Fitting an antibody to an acidic edge with a greasy patch

The binding site in this example asks for two kinds of chemistry at once. Much of it is acidic: aspartates and glutamates line a strand and the loops beside it, and they favor positive or hydrogen-bonding partners. Among them lie greasy residues, including an exposed phenylalanine, a valine and several leucines, which favor nonpolar contact. A binder has to put each kind of side chain in front of the right neighbor, because a greasy group facing a carboxylate, or an acid facing another acid, wastes its place.

The target is a BppU N-terminal domain-containing protein from Marivita, and the sequence used may be only one domain of it. The binder is an antibody Fv, with a heavy chain (HC) and a light chain (LC). Every structure and every binding outcome described here is a prediction; no experiment has tested any of them.

Target sequence: MKQNDTGPALAVTLIDIDPFGGEAVVDLKSGSTVVFNMRLRGSQVKKVDRAASVITNSALGEVEYRWSASDTDTPGRYEGEFEVTFADGAVLTYPREGYIPIPIGDDIG

Starting design: VH: EVQLLESGGGLVQPGGSLRLSCAASGFDFRYSPMSWVRQAPGKGLEWVSAISNGRDNIYYADSVKGRFTISRDNSKNTLYLQMNSLRAEDTAVYYCAKINFRRGVPEFWGQGTLVTVSS VL: DIVMTQSPDSLAVSLGERATINCKSSQSLLSPRYKSYLLAWYQQKPGQPPKLLIYWFDKRASGVPDRFSGSGSGTDFTLTISSLQAEDVAVYYCQQSHSPPWTFGQGTKVEIK

This is the structural model for those sequences.
């Protein structure tokens, strides 16, 4: 995406992996909430800090983060993750390992 | 309410076969990894086998590999354990366990079914 | 295979006193995926299936009384019952879910002194 872009939303399917390598979509139906974090790679400072995200299909683990212009106003190689708080109070981060790569390029115009 | 009900235990001679079933209700069986755990009389717990929510990821304890087969029928909410070439040391109560997917731990257990392997 | 060793094999404790059970694994139970140690504790009363008490080494399962707590790190873990009650007489097992095959400790029998 390019500097100052607010579209398209970052839409993902959240996937759990069981101890045996089996995958399943995360079931978000039971009053789960989802936030998004993003930082410049290698930084300890968050560009986006626990910003509210939209559950677009709770049964199928589908969520999206809708960008603000301030989220994308500085070019760089960013890393993102979603944090889910489940109804039972468990807090888990997705992807379960690693990060979502988010390159933000300079705007030529 | 999570319910797990094992059946199919009984008395069998060495070298015989038995199929255990576990009827599950009160949760979405399709998304739960499942396990069999056994306990010989007066002894501790021994993990036997597990199957992911997808049928392709299956694990066995070394003591049962090649003799036991775990399977699941998601349309019937049923877990199975086919036990072949049974030995006296397979005598145990066999528990069906629901694994909590997010926590990676056996969370709910059935009451068990007794398998006795004796001449 | 990860070997789980409990101590003591049996323990007699007076009502209202503290009971402490130790569990040692032959290798680290740390999971980067779960950002925790994959160590659980179970309670088993005679004629009953095991009941989950603690997961991820120190998290209490739903409905488990506050007197049960887990602690530890790396390869050394402890289950503590802060004030033993009559209904706590049982065998307690630790279990690792870090790597298949999943393995249990040999069990610790807790009795009232």
């Amino acid at each position: 995406m390019k500097q100052n872009d607010t579209g398209p939303a970052l839409a993902v399917t959240l996937i759990d992996i069981d101890p045996f390598g089996g995958e399943a979509v995360v079931d978000l139906k039971s009053g789960s909430t989802v936030v998004f974090n993003m930082r410049l790679r290698g930084s300890q400072v968050k560009k986006v800090d626990r910003a509210a995200s939209v559950i677009t299909n709770s049964a199928l683990g589908e969520v999206e983060y809708r960008w603000s212009a301030s989220d994308t106003d500085t070019p760089g190689r960013y890393e993102g993750e979603f944090e889910v708080t489940f109804a039972d109070g468990a807090v888990l981060t997705y992807p379960r390992e690693g990060y979502i790569p988010i390159p933000i390029g300079d705007d030529i115009g | 309410e999570v319910q797990l009900l094992e059946s199919g235990g009984g008395l069998v001679q060495p070298g015989g076969s038995l199929r255990l079933s576990c009827a599950a209700s009160g949760f979405d069986f399709r998304y739960s990894p499942m396990s069999w755990v056994r306990q010989a009389p007066g002894k501790g717990l021994e993990w036997v086998s597990a199957i992911s929510n997808g049928r392709d990821n299956i694990y066995y304890a070394d003591s049962v590999k090649g003799r036991f087969t775990i399977s699941r029928d998601n349309s019937k909410n049923t877990l199975y354990l086919q036990m072949n070439s049974l030995r006296a040391e397979d005598t145990a109560v066999y528990y069906c366990a629901k694994i909590n997917f997010r926590r990676g731990v056996p969370e709910f257990w059935g009451q068990g079914t007794l398998v006795t392997v004796s001449s | 295979d990860i070997v789980m060793t409990q101590s003591p094999d049996s323990l007699a404790v007076s009502l209202g006193e503290r009971a402490t059970i130790n569990c040692k694994s032959s290798q680290s139970l740390l999971s980067p995926r779960y950002k925790s140690y994959l160590l659980a504790w179970y309670q088993q009363k005679p004629g009953q299936p095991p009941k989950l008490l603690i997961y991820w080494f120190d998290k209490r399962a739903s409905g488990v009384p506050d007197r049960f707590s887990g602690s530890g790190s790396g390869t050394d873990f402890t289950l503590t019952i802060s004030s033993l009650q009559a209904e706590d007489v049982a065998v307690y097992y630790c279990q690792q879910s870090h790597s298949p095959p999943w393995t249990f400790g040999q069990g610790t029998k807790v009795e009232i002194k």

Residues are numbered sequentially along each chain as shown, not by an antibody numbering scheme. Each mutant is compared with the incumbent, the best design so far, and replaces it only if it is predicted to bind better. The starting design is the first incumbent.

The first mutant has aspartate in place of Phe101 in HC. Computed binding goes down, and the incumbent stays. Phe101 sits in CDR-H3, where its ring lies against the target's Asp16, Ile17, Asp18 and Ala24. The model does not place Asp101 reliably, so its new contacts cannot be read. A likely reason for the loss is charge: the substitution removes a nonpolar side chain and adds a negative one beside two aspartates.

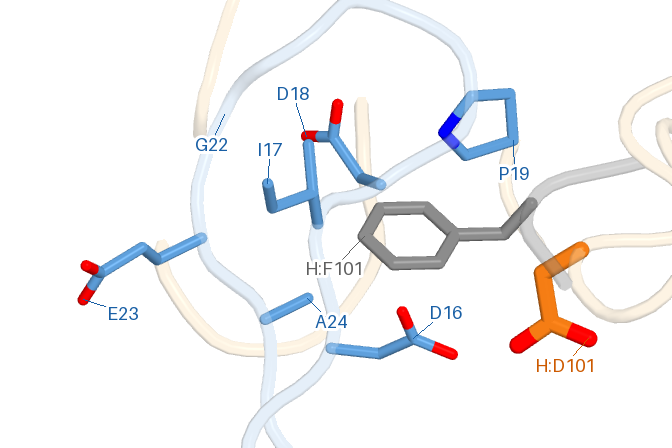
Aspartate (orange) in place of HC Phe101 (gray), with target residues including Asp16, Ile17, Asp18 and Ala24 in blue. In every panel, a dashed line is a polar contact in that particular model; the text counts only contacts that most of the models share.

The next mutant carries two substitutions in CDR-H2 of HC, serine in place of Asn57 and histidine in place of Tyr59. Predicted affinity is about the same, so the incumbent is kept. In the incumbent, the side chain of Asn57 hydrogen-bonds to the backbone of the target's Phe20 and also touches its ring, which Tyr59 contacts too. Neither new residue is placed with confidence, so the contacts do not explain the result. Since the two changes came together, the separate effect of each is also unknown.

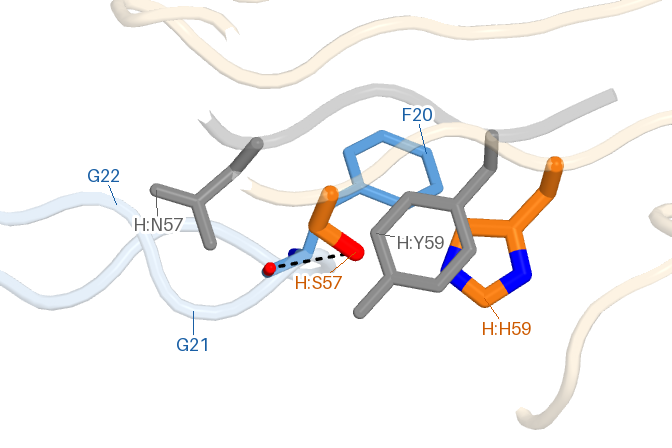
Serine in place of HC Asn57 and histidine in place of HC Tyr59, near the target's Phe20, Gly21 and Gly22.

Glutamate then takes the place of Asn53, also in CDR-H2 of HC. This mutant is predicted to bind less well than the incumbent, which remains. The side chain of Asn53 makes a hydrogen bond to the backbone of the target's Glu23. The position of Glu53 is uncertain in the model, but a negative side chain so close to Glu23 probably meets repulsion where the neutral amide did not.

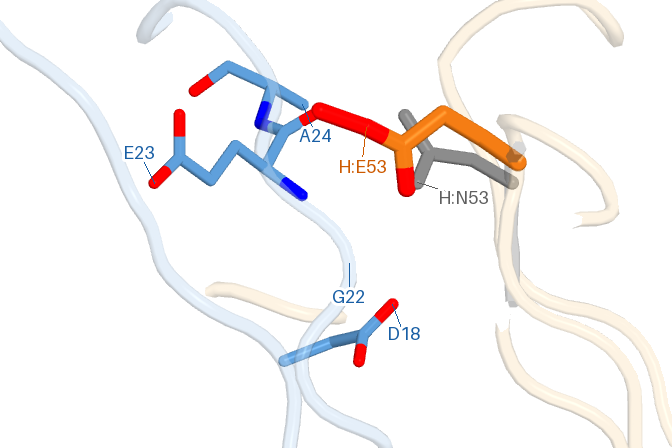
Glutamate in place of HC Asn53, with the target's Asp18, Gly22, Glu23 and Ala24.

In LC, glutamate replaces Arg33 of CDR-L1. Computed binding falls, and the incumbent is unchanged. Arg33 is a busy residue: it forms a salt bridge with the target's Glu97, its side chain hydrogen-bonds to the backbone of Asp18, its own backbone hydrogen-bonds to Arg96, and it lies against Ile17 and Arg96. The model gives no dependable placement for Glu33. The simplest inference is that reversing the charge gives up the salt bridge and sets an acid among the target's acids.

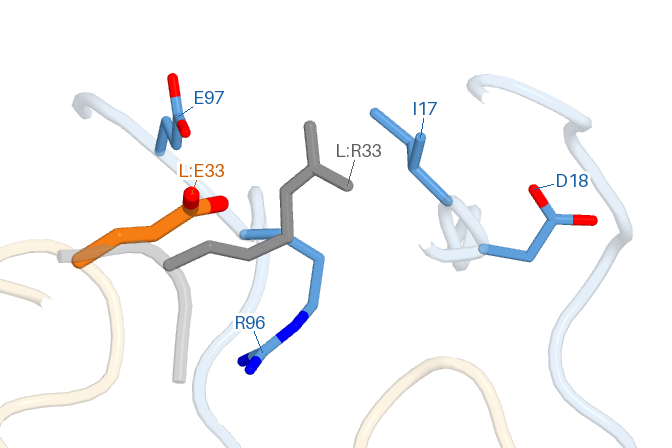
Glutamate in place of LC Arg33, laid onto the earlier design's pose, with the target's Ile17, Asp18, Arg96 and Glu97.

The following mutant puts isoleucine in place of Ser52 in CDR-H2 of HC. Predicted affinity is lower, and the incumbent holds its place. Ser52 makes only marginal contact with the target's Asp18 and Gly22 in this design, and Ile52 has no trustworthy position. The contacts therefore say little, though a bulkier, nonpolar side chain is probably a poorer neighbor for Asp18 than a small hydroxyl.

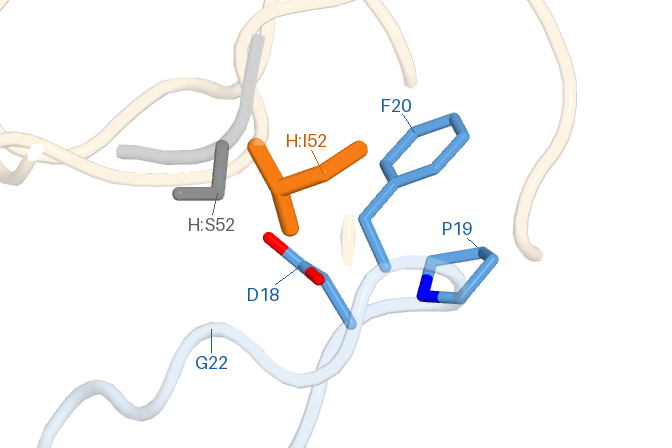
Isoleucine in place of HC Ser52, laid onto the earlier design's pose, with the target's Asp18, Pro19, Phe20 and Gly22.

Valine is next tried in place of Phe101 in HC, the position where aspartate was tested. Computed binding goes up, and this mutant becomes the incumbent. Val101 still touches the target's Asp16, Asp18 and Ala24 but no longer Ile17. Elsewhere, HC Tyr31 now contacts Val25 and Leu60, and LC Tyr55 hydrogen-bonds to Asp88, while LC Arg33 loses its salt bridge with Glu97. Perhaps a smaller nonpolar side chain is enough here and lets the rest of the interface settle closer, whereas a charged one is not tolerated.

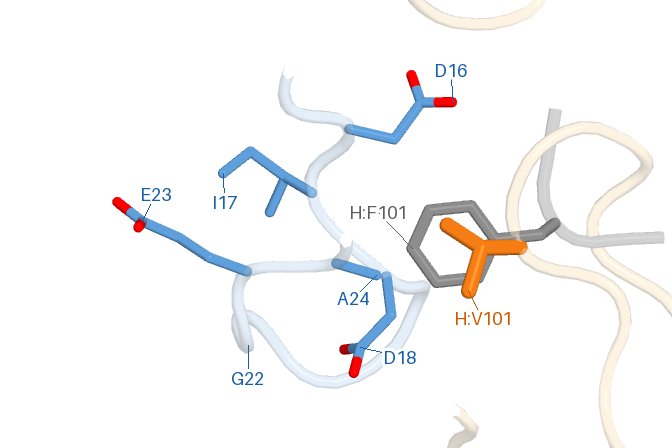
Valine in place of HC Phe101, with target residues including Asp16, Ile17, Asp18 and Ala24.

Two HC substitutions come together in the next mutant: phenylalanine in place of Tyr31 in CDR-H1, and leucine in place of Pro106 in CDR-H3. Predicted affinity is higher again, and both changes are carried forward. Phe31 keeps the contacts of Tyr31 with the target's Val25 and Leu60, now without a hydroxyl, which may suit two aliphatic neighbors. Residue 106 has no steady contact with the target before or after. Around them, HC Asn57 gains contact with Gly22 and LC Tyr34 with Leu92, while HC Arg103 loses a salt bridge with Asp88. No mutant separates the two substitutions, so the gain belongs to the pair.

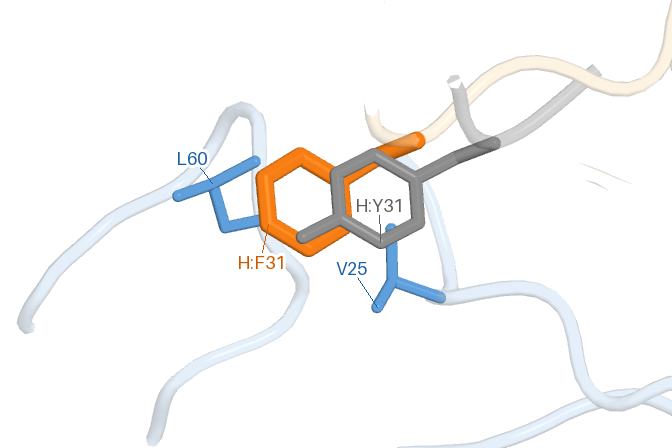
Phenylalanine in place of HC Tyr31, with the target's Val25 and Leu60.

Another double mutant changes LC, with histidine in place of Tyr55 and glycine in place of Pro100. Computed binding drops sharply, and the incumbent stays. Tyr55, a framework residue next to CDR-L2, hydrogen-bonds to the target's Asp88, and Pro100, in CDR-L3, rests on Pro19. Neither replacement has a confident position. Glycine has no side chain to offer Pro19, and histidine may not replace the tyrosine's hydrogen bond, but how the loss divides between them cannot be told.

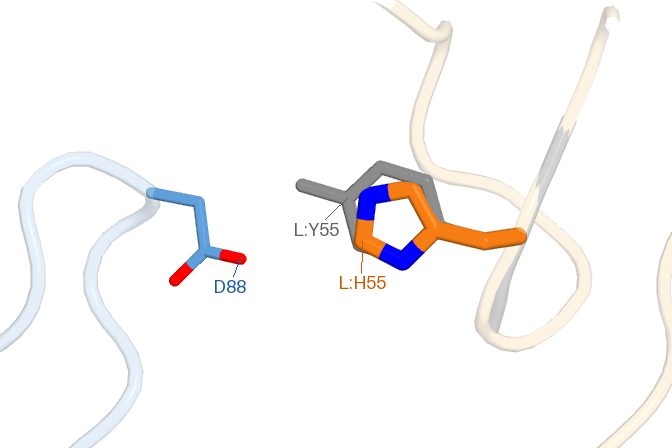
Histidine in place of LC Tyr55, laid onto the earlier design's pose, with the target's Asp88.

Phenylalanine then replaces Ile99 in CDR-H3 of HC. The mutant is predicted to bind less well, so the incumbent is retained. Ile99 lies against the target's Phe20, whereas Phe99 contacts Pro19 instead. The model also shows trades farther off: HC Arg103 regains its salt bridge with Asp88, but HC Asn57 loses Gly22 and LC Tyr34 loses Leu92. A plausible reading is that the larger ring does not fit the space isoleucine fills, and that the regained salt bridge does not make up for this.

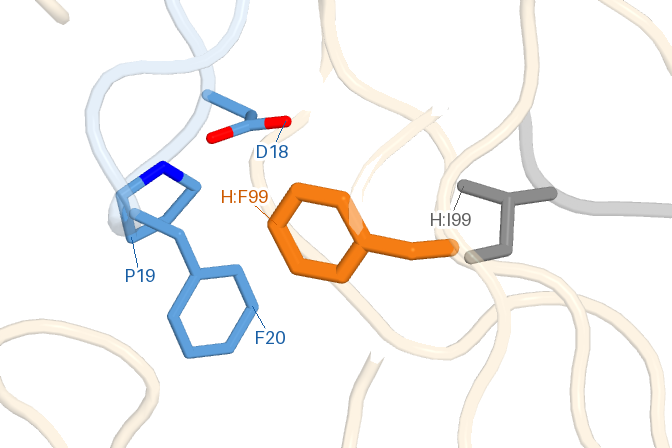
Phenylalanine in place of HC Ile99, with the target's Asp18, Pro19 and Phe20.

Serine in place of Asn57 in HC returns, this time alone. Predicted affinity is lower than the incumbent's, and the substitution is not kept. Ser57 still hydrogen-bonds to the backbone of the target's Phe20 and touches its ring, but contact with Gly22 is gone, and so is a hydrogen bond between HC Ser52 and Asp18. The shorter side chain probably covers less of this strand. Earlier, paired with the change at Tyr59 in a different incumbent, the same substitution came with no clear change.

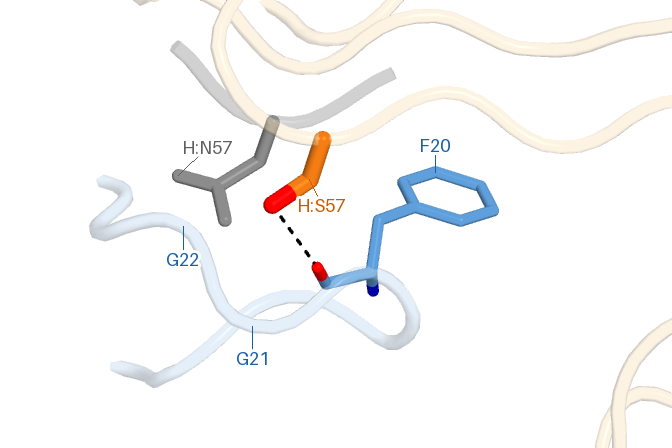
Serine in place of HC Asn57, with the target's Phe20, Gly21 and Gly22.

Tyrosine takes the place of Arg102 in CDR-H3 of HC. Computed binding falls a long way, and the incumbent remains. Arg102 does two jobs: its charge forms a salt bridge with the target's Asp88, and its chain lies along Phe86 and Leu92. Tyr102 cannot be placed reliably. Tyrosine could still offer nonpolar contact but carries no positive charge, so the lost salt bridge is the likeliest cause.

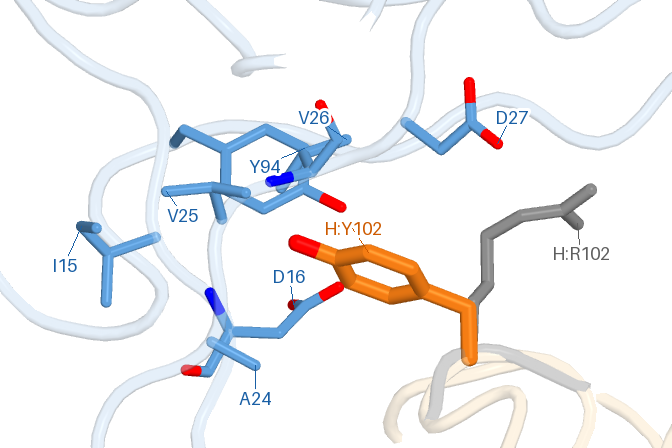
Tyrosine in place of HC Arg102, laid onto the earlier design's pose, with target residues including Asp16, Ala24, Val25 and Tyr94.

Glycine in place of Ser52 in HC is the next substitution. The outcome is a lower predicted affinity, and the incumbent is unchanged. In this incumbent Ser52 hydrogen-bonds to the target's Asp18. Gly52 has no side chain to do so and makes no steady contact, and the hydrogen bond from HC Asn57 to the backbone of Phe20 disappears as well. Glycine and isoleucine, the two replacements tried here, both lack the hydroxyl, which may be what matters.

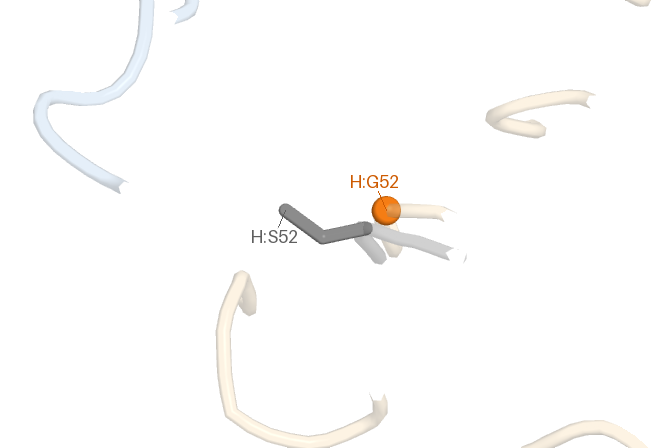
Glycine in place of HC Ser52, with the old binder laid onto the new pose and no target residue near enough to be drawn.

Tyrosine is now tried in place of Asn57 in HC. Computed binding goes down, and the incumbent stands. Tyr57 touches the target's Phe20, Gly21 and Gly22, so nonpolar contact is not lacking. What is missing is the hydrogen bond to the backbone of Phe20, and the added ring apparently does not pay for it.

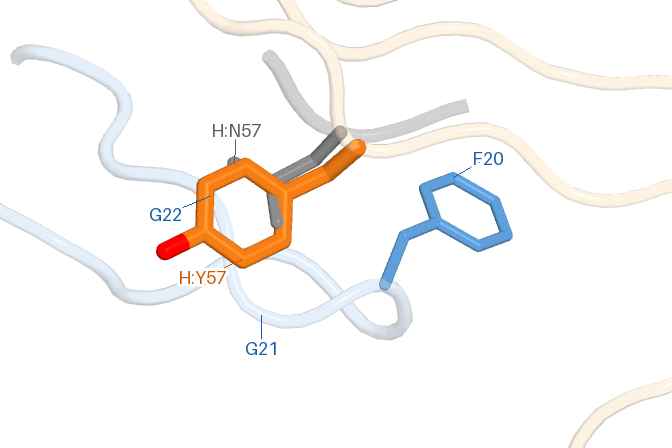
Tyrosine in place of HC Asn57, with the target's Phe20, Gly21 and Gly22.

In CDR-H1 of HC, leucine replaces Phe31. Predicted affinity rises, and Leu31 joins the incumbent. It touches the same two target residues as before, Val25 and Leu60, so the listed contacts do not account for the gain. An aliphatic side chain may simply match these aliphatic neighbors better than an aromatic ring.

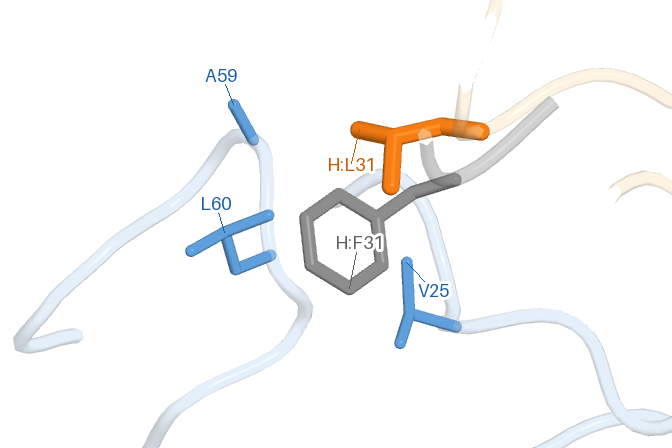
Leucine in place of HC Phe31, with the target's Val25, Ala59 and Leu60.

Glutamine in place of Gly104 in CDR-H3 of HC gives the next mutant. It is predicted to bind better than the incumbent and takes over from it. Gly104 has no steady contact with the target, and Gln104 only grazes Ile17 and Pro19. In LC, Pro100 moves from Pro19 to Phe20, and Trp102 also gains contact with Phe20. The benefit may come more from this shift than from the glutamine's own slight contact, but the model cannot settle that.

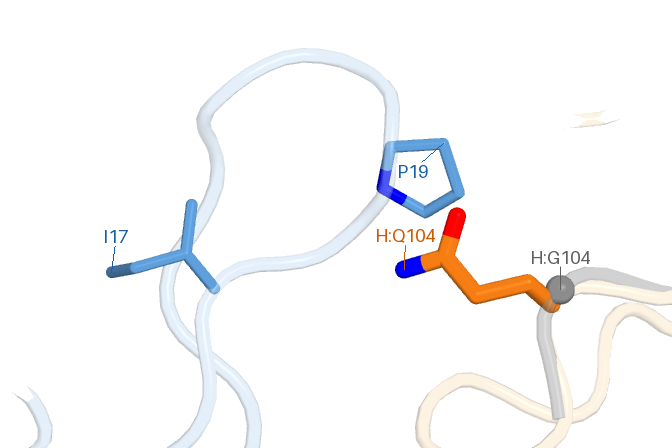
Glutamine in place of HC Gly104, with the target's Ile17 and Pro19.

Valine in place of Asn57 in HC follows. Computed binding drops steeply, and the incumbent is kept. Val57 still touches the target's Phe20, Gly21 and Gly22, yet the hydrogen bond to the backbone of Phe20 is lost, along with the one from HC Ser52 to Asp18. As with tyrosine, keeping the nonpolar contact does not rescue the mutant, which suggests that the polar group of asparagine carries much of the value.

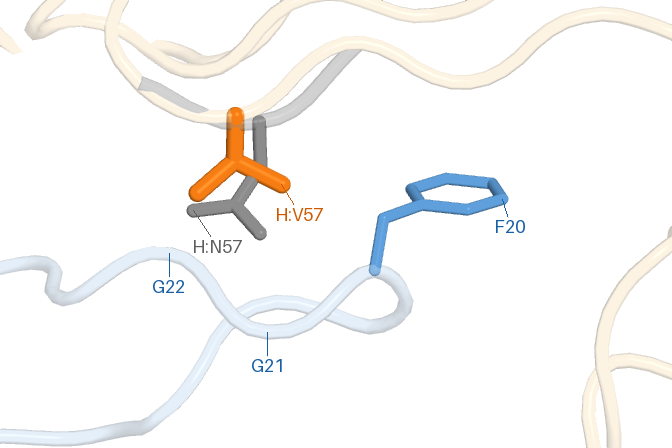
Valine in place of HC Asn57, with the target's Phe20, Gly21 and Gly22.

The overall best design is therefore the incumbent with Gln104. It differs from the starting design at four HC positions, Leu31, Val101, Gln104 and Leu106, and its predicted affinity is far higher.

Final design: VH: EVQLLESGGGLVQPGGSLRLSCAASGFDFRLSPMSWVRQAPGKGLEWVSAISNGRDNIYYADSVKGRFTISRDNSKNTLYLQMNSLRAEDTAVYYCAKINVRRQVLEFWGQGTLVTVSS VL: DIVMTQSPDSLAVSLGERATINCKSSQSLLSPRYKSYLLAWYQQKPGQPPKLLIYWFDKRASGVPDRFSGSGSGTDFTLTISSLQAEDVAVYYCQQSHSPPWTFGQGTKVEIK

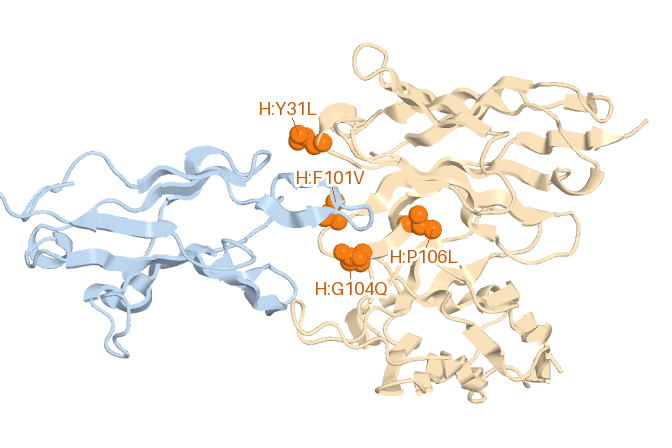
The whole final complex, with the target in pale blue, the binder in pale orange, and the side chains that differ from the start as orange spheres.

Taken together, the predictions favor a binder that answers the target's acids with positive or neutral polar groups and keeps its nonpolar side chains for the greasy patches. Arginine is favored at HC 102, where it pairs with Asp88 and lies on Phe86 and Leu92; tyrosine there is costly. Arginine also suits LC 33, which in the final model forms a salt bridge with Asp16, although it sits close to the like charge of Arg96. Glutamate does worse there, as it does at HC 53, though Asn53 has no listed contact in the final model.

Beside Phe20, asparagine at HC 57 is the best residue tried. Serine, tyrosine and valine each lower computed binding when tested alone, and valine does so most. Serine at HC 52 is worth keeping for its hydrogen bond to Asp18, since neither isoleucine nor glycine serves as well.

The nonpolar positions call for a matched size as well as a greasy surface. Leucine is favored at HC 31, against Val25 and Leu60. Valine is favored at HC 101, where phenylalanine is weaker and aspartate weaker still. Isoleucine is preferred to phenylalanine at HC 99, against Phe20. Glutamine at HC 104 helps for reasons that remain unclear, and leucine at HC 106 is unproven because it was never tested alone.

In LC, it is prudent to leave Tyr55 and Pro100 in place, since changing both is very costly, though which one matters more is unknown. HC Pro33 and Ala50 and LC Trp56 and Trp102 also touch the target, but no mutant tests them, so their importance is only suggested by contact. The things to avoid are added negative charge near the acidic strand, loss of the arginine facing Asp88, and a purely nonpolar side chain where a hydrogen bond to Phe20's backbone or to Asp18 is available.